Q: The target is D,D-heptose 1,7-bisphosphate phosphatase from Chloroflexota, possibly just one domain of it: MPRAVFIDRDGVICRNRKDHVKDWREFRFLPGALDALARLARTDLRVVIVTNQAVINRGIIPAEMVEEIHRRMVSAIEETGGRVNGVFYCPHQPDEGCDCRKPRPGLLLQAAERLALDLPGSYLIGDAEADMRAGRAVGCHRFLVLTGRGRRQLLRCWLHGERGFTVAPTLGSAVGRILRLESKIGDLLWRREPK

The starting minibinder is: MKKTLSELLAEMDRSEENGPSDPKSDDYDDMDEMPDLSEETEEAIEALIEKYMKIKEESEDDDEESLDEYNKKLRKEVKEVLKKELKRQ

In silico complex, binder last:
């Protein structure tokens, strides 16, 4: 089964906004994010973007606008040599009782079902405690980046007893670590599992 | 639910030995309040994190041992700053 890198959107790929990203004009890639994604494209790892987008059910923008932002984001990533194998989002507010809003693992499970992914063999990169908890629930190798909310969220994780994730300054440094791990693994792994 | 700094530091210690607790996923709550920390403590933690960011930004070193070793050092230094804050309280 293929393995993936799950990547949070806000604060990891693009600048986090207090008033939300509401259209493409408000979307800005973080420094180094496009280069990091291009580096990942040189591997067999699936690249899957997973994001909570409560702006939808809060009525701030419709789902169609979020999907247009994601289409343009993917186009820009591909224009610079990157690859995105899927984008999964949760439209729910925190108290709606869904299975998909991080820290619940529903987006990761949906992606794994759709793309036939080996979740324990996969990686997750996020800037928040919710990402760390979602990744732990499915056994991903987890990175907390210090961009976006990551610096404050790191303290929150440690004080809440969340552990076993790697702290990396940026998406680029997290990707660099993944590539090193992958070069060590690539010579030793059993390549195909029964379905 | 409101936790004291002492309780949070105890959880930080416990998780070092036993791994993370398994709280219910629906108990992740943005409304869980962090204890108030002095401005001095918050500034000290931010300075430690910023120092880490600058070192890794400039190093381009993605070596597994270096990253893991620095993560452990950062966590220890932050923990010591929080212990200082607890004594102040």
């Amino acid at each position: 089964m293929p393995r993936a890198v799950f990547i949070d959107r806000d604060g990891v790929i693009c600048r986090n906004r207090k008033d939300h990203v509401k259209d493409w004009r408000e979307f800005r890639f973080l420094p180094g994010a496009l280069d990091a994604l291009a580096r990942l494209a040189r591997t067999d790892l699936r690249v899957v973007i997973v994001t909570n987008q409560a702006v939808i059910n809060r009525g701030i923008i419709p789902a169609e606008m979020v999907e247009e932002i994601h289409r343009r984001m993917v186009s820009a990533i591909e224009e610079t040599g990157g690859r995105v194998n899927g984008v999964f989002y949760c439209p729910h507010q925190p108290d709606e009782g869904c299975d998909c809003r991080k820290p619940r693992p529903g987006l990761l499970l949906q992606a794994a079902e759709r793309l036939a992914l080996d979740l324990p063999g996969s990686y997750l990169i996020g800037d928040a405690e919710a990402d760390m908890r979602a990744g732990r629930a499915v056994g991903c190798h987890r990175f907390l980046v210090l961009t976006g909310r990551g610096r404050r969220q790191l303290l929150r994780c440690w004080l809440h007893g969340e552990r076993g994730f790697t702290v990396a300054p940026t998406l680029g440094s997290a990707v660099g670590r993944i590539l090193r791990l992958e070069s060590k693994i690539g010579d030793l792994l059993w390549r195909r599992e029964p379905k | 639910m409101k936790k004291t700094l002492s309780e949070l530091l105890a959880e930080m210690d416990r998780s070092e030995e036993n791994g993370p607790s398994d709280p219910k996923s629906d108990d992740y709550d943005d409304m869980d309040e962090m204890p108030d920390l002095s401005e001095e403590t918050e500034e000290a933690i931010e300075a430690l994190i910023e120092k880490y960011m600058k070192i890794k930004e400039e190093s381009e070193d993605d070596d597994e041992e270096s990253l893991d070793e620095y993560n452990k050092k950062l966590r220890k230094e932050v923990k010591e700053v929080l212990k200082k804050e607890l004594k102040r309280q």

A: Structures here are modeled, so every effect on binding is a prediction, not a measurement.

Q: Do the swaps P20I, D62N and E64M together hurt the binder's binding?

A: Yes, they are predicted to hurt. Loop residue 20 still touches target R136, but N62, also in a loop, loses a faint contact, and uncharged M64 in helix 3 gives up the salt bridge to target R177. The binder also repositions, so no single swap can be blamed.

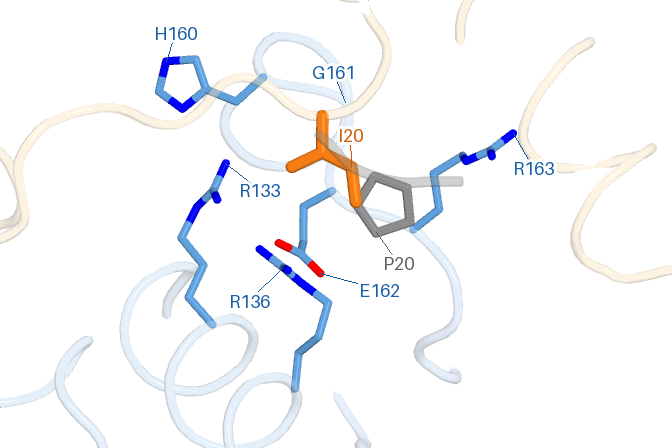
P20I near target R136 and R163, with the old side chain gray, the new one orange and target residues blue. Here and below, any dashes link polar atoms that lie close in one sampled model; the discussion ignores those that don't recur across predictions.

Q: Would replacing the parent sequence with the E42K variant improve our hit?

A: No, it is a predicted setback. E42, in helix 2, has no stable target contact, and with lysine the binder's placement becomes uncertain. Added positive charge may suit this arginine-rich surface poorly, but no contact establishes that.

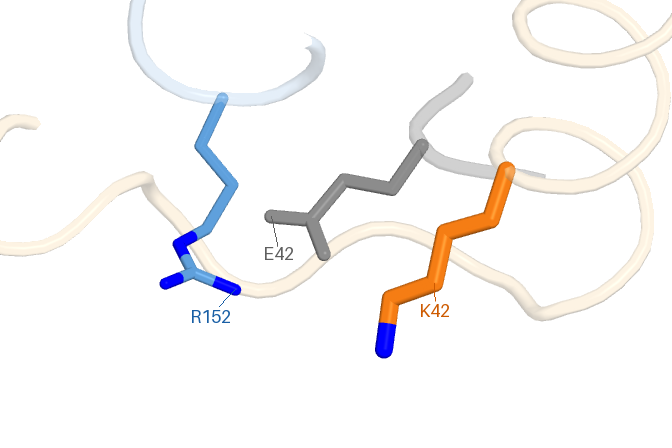
E42K beside target R152.

Q: Does the P20L, S21D, N71F variant lose or gain affinity?

A: Neither, by prediction. In the loop, residues 20 and 21 leave target R136, and D21 instead engages target R142 and R163, though near the like-charged E162. In helix 3, F71 still touches target V167 but cannot hydrogen-bond to its backbone as asparagine does. Gains and losses may cancel.

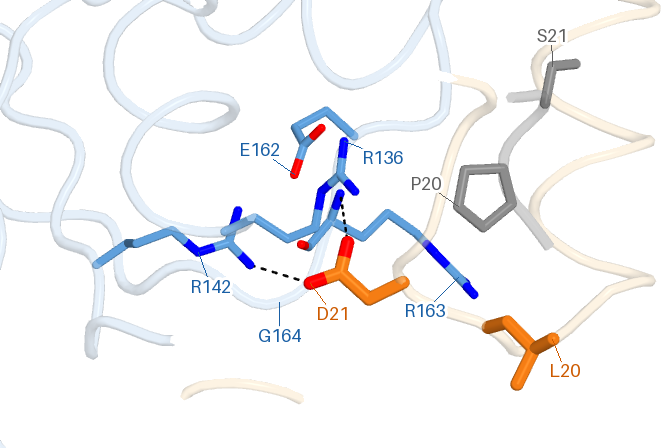
S21D and P20L near target R136, R142 and R163, with the old binder overlaid on the new pose.

Q: Does E64D alone hurt binding?

A: No, predicted binding is essentially unchanged. The shorter acid loses its contact and salt bridge with target R177, suggesting that this bridge is dispensable in the parent sequence.

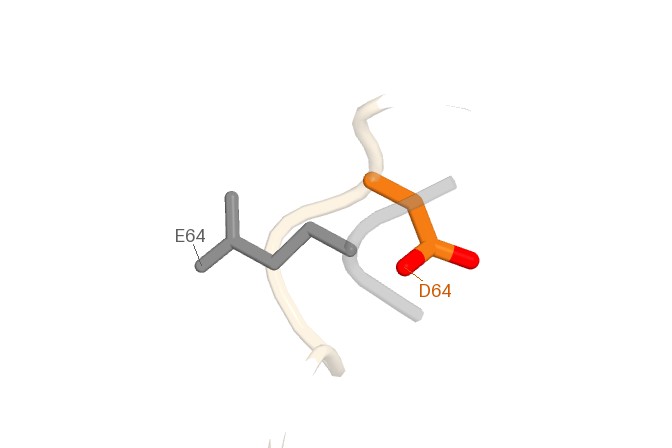
E64D, with the old binder overlaid on the new pose and no target residue close enough to draw.

Q: Would D26E, Y28E and E46S be an improvement?

A: No, the model indicates a setback. In the loop, E26 only grazes the target, while E28 forfeits the tyrosine's broad contact with target P103, E129, A130 and R133. In helix 2, S46 loses the salt bridge to target R151, as does binder E50 as the binder moves. Either region could be responsible.

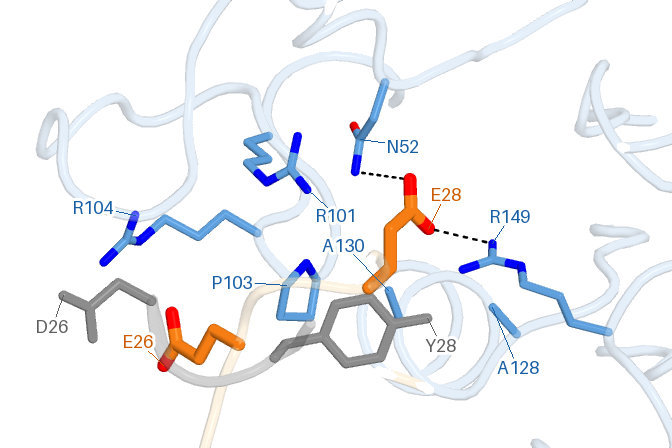
Y28E and D26E near target P103, R104 and A130, with the old binder overlaid on the new pose.

Q: Does the K56Y, E64D, R75F variant lose or gain affinity?

A: It gains predicted affinity and becomes the parent sequence. In helix 2, Y56 keeps target P169 and adds S173. In helix 3, F75 lies against target W158 and R163, removing a positive charge that sat near R163. D64 now bridges to target R177 and R180. Since E64D alone is neutral, the aromatics plausibly contribute, but neither is tested separately.

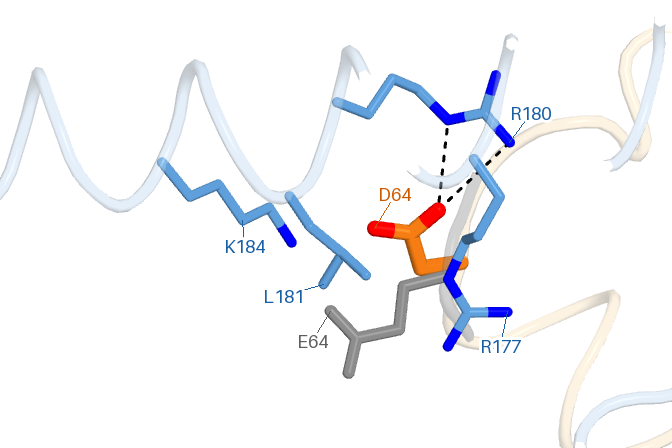
E64D with target R177 and R180.

Q: Does V78M hurt binding?

A: Yes, it is predicted to hurt badly. V78, in helix 3, rests on target W158. Methionine also reaches target L155, but binder E11 and M12 lose contacts with target W158, H160 and G161. The longer side chain may push helix 1 away.

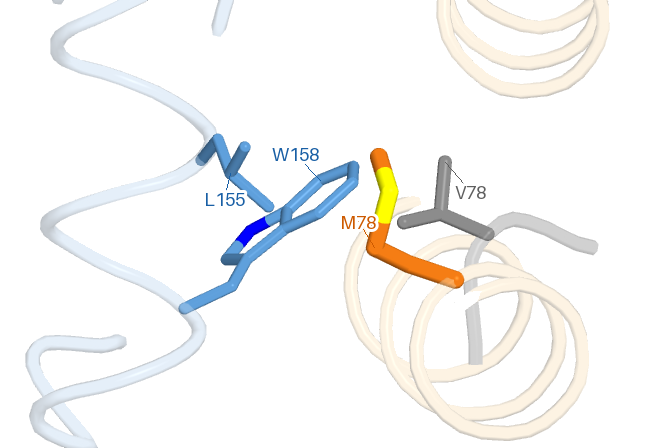
V78M against target L155 and W158.

Q: Would E50I, D62L and D64G improve our hit?

A: No, they are a large predicted setback. I50, in helix 2, loses the salt bridge to target R151, G64 loses those to target R177 and R180, and L62 only brushes the target. The binder settles differently. Stripping acids from opposite these arginines probably costs attraction, and glycine may loosen helix 3.

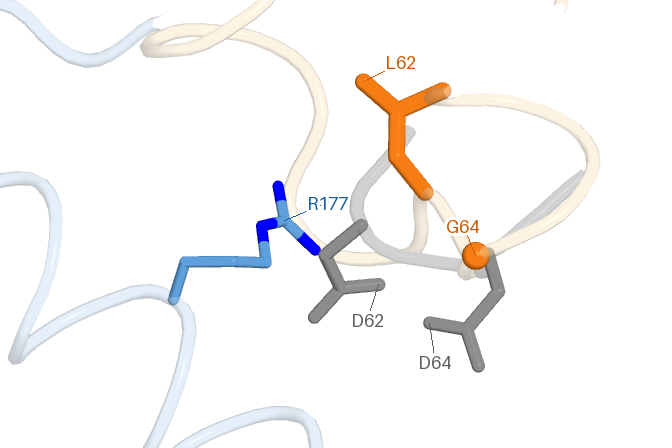
D64G and D62L near target R177, with the old binder overlaid on the new pose.

Q: Does E16Y lose or gain affinity?

A: It loses affinity in the model. Where glutamate skims target R163, tyrosine leans on it and hydrogen-bonds to its backbone. However, binder E11, S15 and P20 lose contacts along the same target loop, so the ring may displace its neighbors.

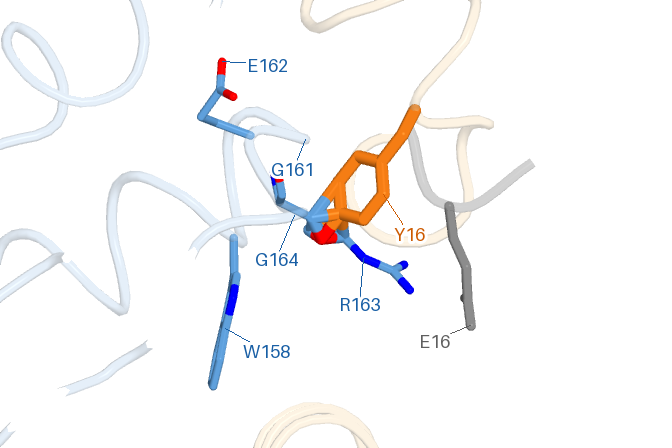
E16Y beside target G161, E162 and R163.

Q: Does P20W hurt binding?

A: No, computed binding stays about the same. Proline touches target R136, E162 and R163, whereas tryptophan keeps only R136. This loop position seems tolerant, with no reward for bulk.

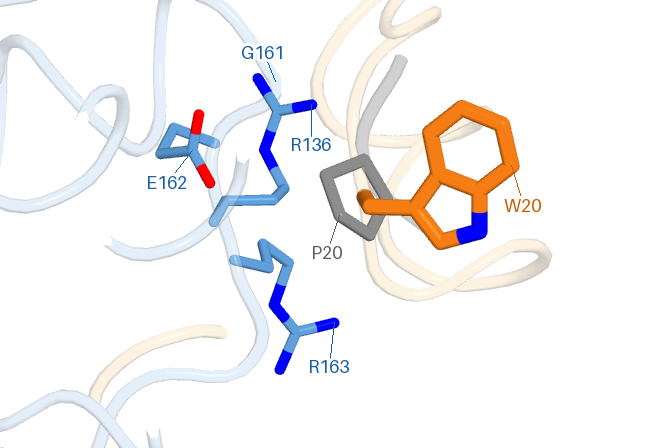
P20W near target R136, E162 and R163.

Q: Would V78L be an improvement?

A: No, it is an expected setback, though milder than methionine. Leucine likewise adds target L155 to W158, while binder E11, S15 and P20 lose contacts with target G161 to R163. Both results suggest that this spot suits a compact side chain.

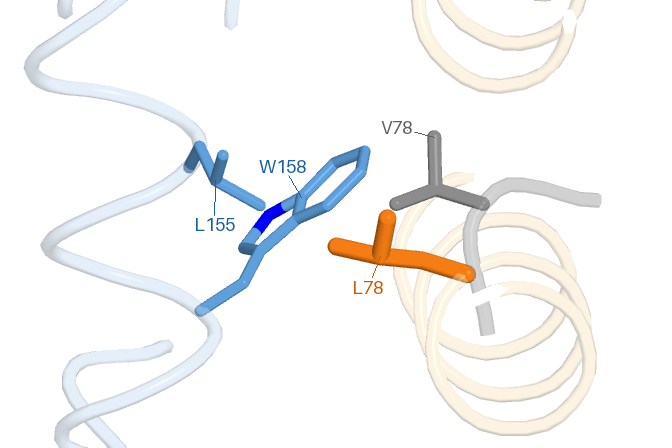
V78L against target L155 and W158.

Q: Does Y28L lose or gain affinity?

A: Neither, in the prediction. In this parent sequence, tyrosine touches target R133 and H160, with a backbone hydrogen bond to R156. Leucine lies against target P103, E129 and R133 instead, and binder D29 gains a salt bridge to target R101. An aromatic ring appears unnecessary here.

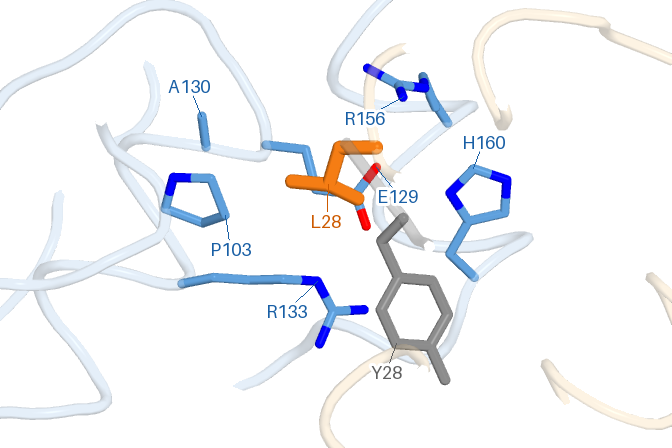
Y28L among target P103, E129, R133 and H160.

Q: Does L67A hurt binding?

A: No, predicted binding hardly changes. Leucine and alanine at this helix 3 position both merely graze target R177, so trimming probably removes little.

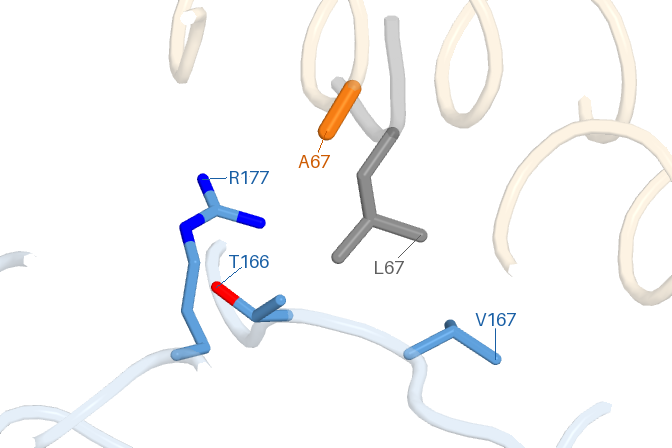
L67A near target T166, V167 and R177.

Q: Would L67V improve our hit?

A: No, it is modeled as a lateral change. Valine meets target R177 more firmly, while binder I49 loses touch with target R151. Position 67 seems to matter little.

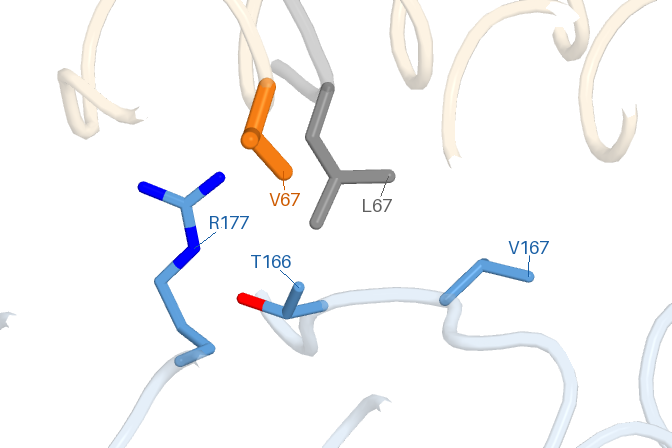
L67V near target T166, V167 and R177.

Q: Does E11I lose or gain affinity?

A: It gains predicted affinity and is carried forward. Glutamate, in helix 1, touches target H160 and G161. Isoleucine keeps only H160, while binder S21 gains a backbone hydrogen bond to target G161. A nonpolar side chain may cover the histidine without the cost of shielding a charge from water.

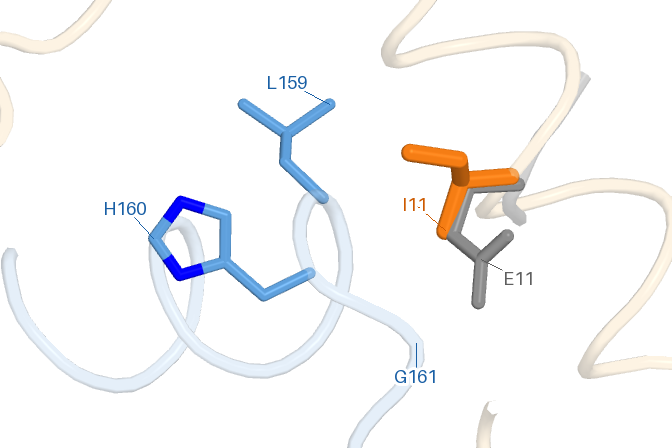
E11I beside target L159, H160 and G161.

Q: Does N71Q hurt binding?

A: No, it is predicted to help, and it joins the parent sequence. Asparagine by now only skims target V167. Glutamine, one carbon longer, hydrogen-bonds to the backbone of target F165 and V167 and contacts T166. Binder Y52 also gains a hydrogen bond to V167. The extra reach probably lets the amide satisfy this strand's exposed backbone.

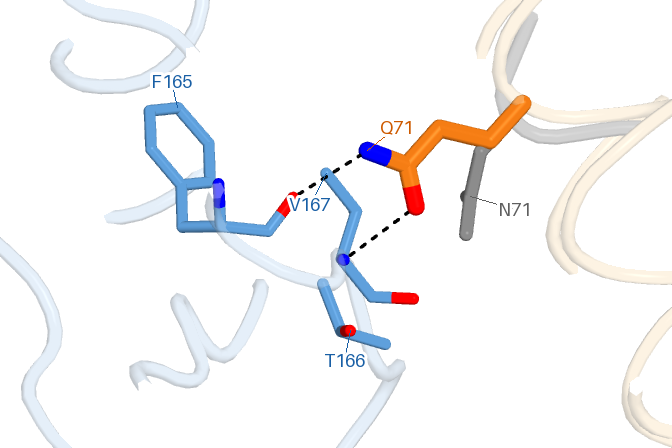
N71Q along target F165, T166 and V167.

Q: Would D30E, Y52F and D62K be an improvement?

A: No, the prediction is a lateral change. E30, in the loop, preserves the contact with target P94 and the salt bridge to R101. F52, in helix 2, lacks the hydroxyl to bond with target V167 but still touches it and adds L146. K62 newly contacts target R180. These effects may be small or offsetting.

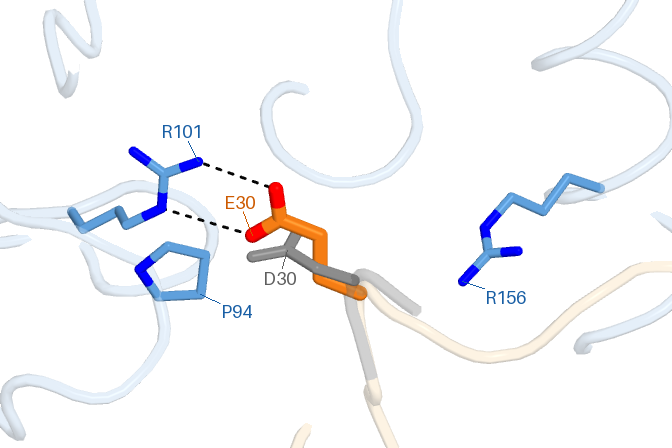
D30E near target P94, R101 and R156.

Q: Which design is best overall?

A: The one carrying E11I, K56Y, E64D, N71Q and R75F, which has a confidently modeled interface and is predicted to bind far better than the start: MKKTLSELLAIMDRSEENGPSDPKSDDYDDMDEMPDLSEETEEAIEALIEKYMKIYEESEDDDDESLDEYQKKLFKEVKEVLKKELKRQ

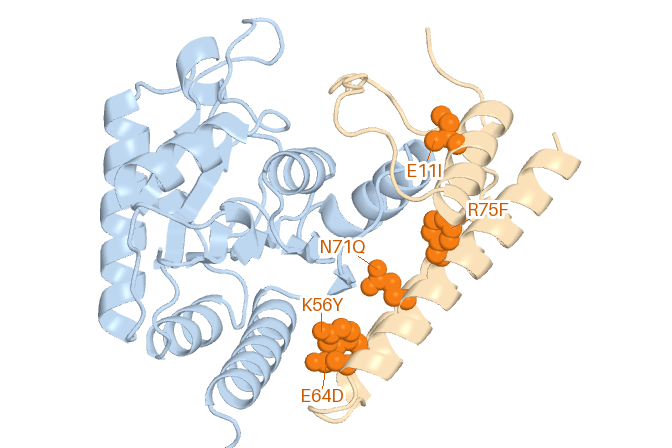
The final complex, with the target pale blue, the binder pale orange and changed side chains as orange spheres.

Q: What does this target want from a binder?

A: The predictions favor nonpolar cover for target W158, L159 and H160, supplied by binder L8, I11, M12, M34, L74, F75, V78 and L82. Of these, isoleucine at 11 and compact valine at 78 have support from single swaps. Along the target's stretch from F165 to P169, they favor glutamine at binder 71 for backbone hydrogen bonds, with M53 and Y56 covering target P169, although the aromatics at 56 and 75 are supported only as part of a group.

The favored design also sets acids opposite arginines: binder E46 and E50 at target R151, binder D61, D64 and D68 at target R177 and R180, and binder D30 at target R101. Binder position 28 accepts tyrosine or leucine, and 20 and 67 tolerate the variation tried.

The predictions argue against longer side chains at binder 78, tyrosine at 16, lysine at 42 and removing several arginine-facing acids at once. A new contact may be a poor trade when neighboring residues lose theirs.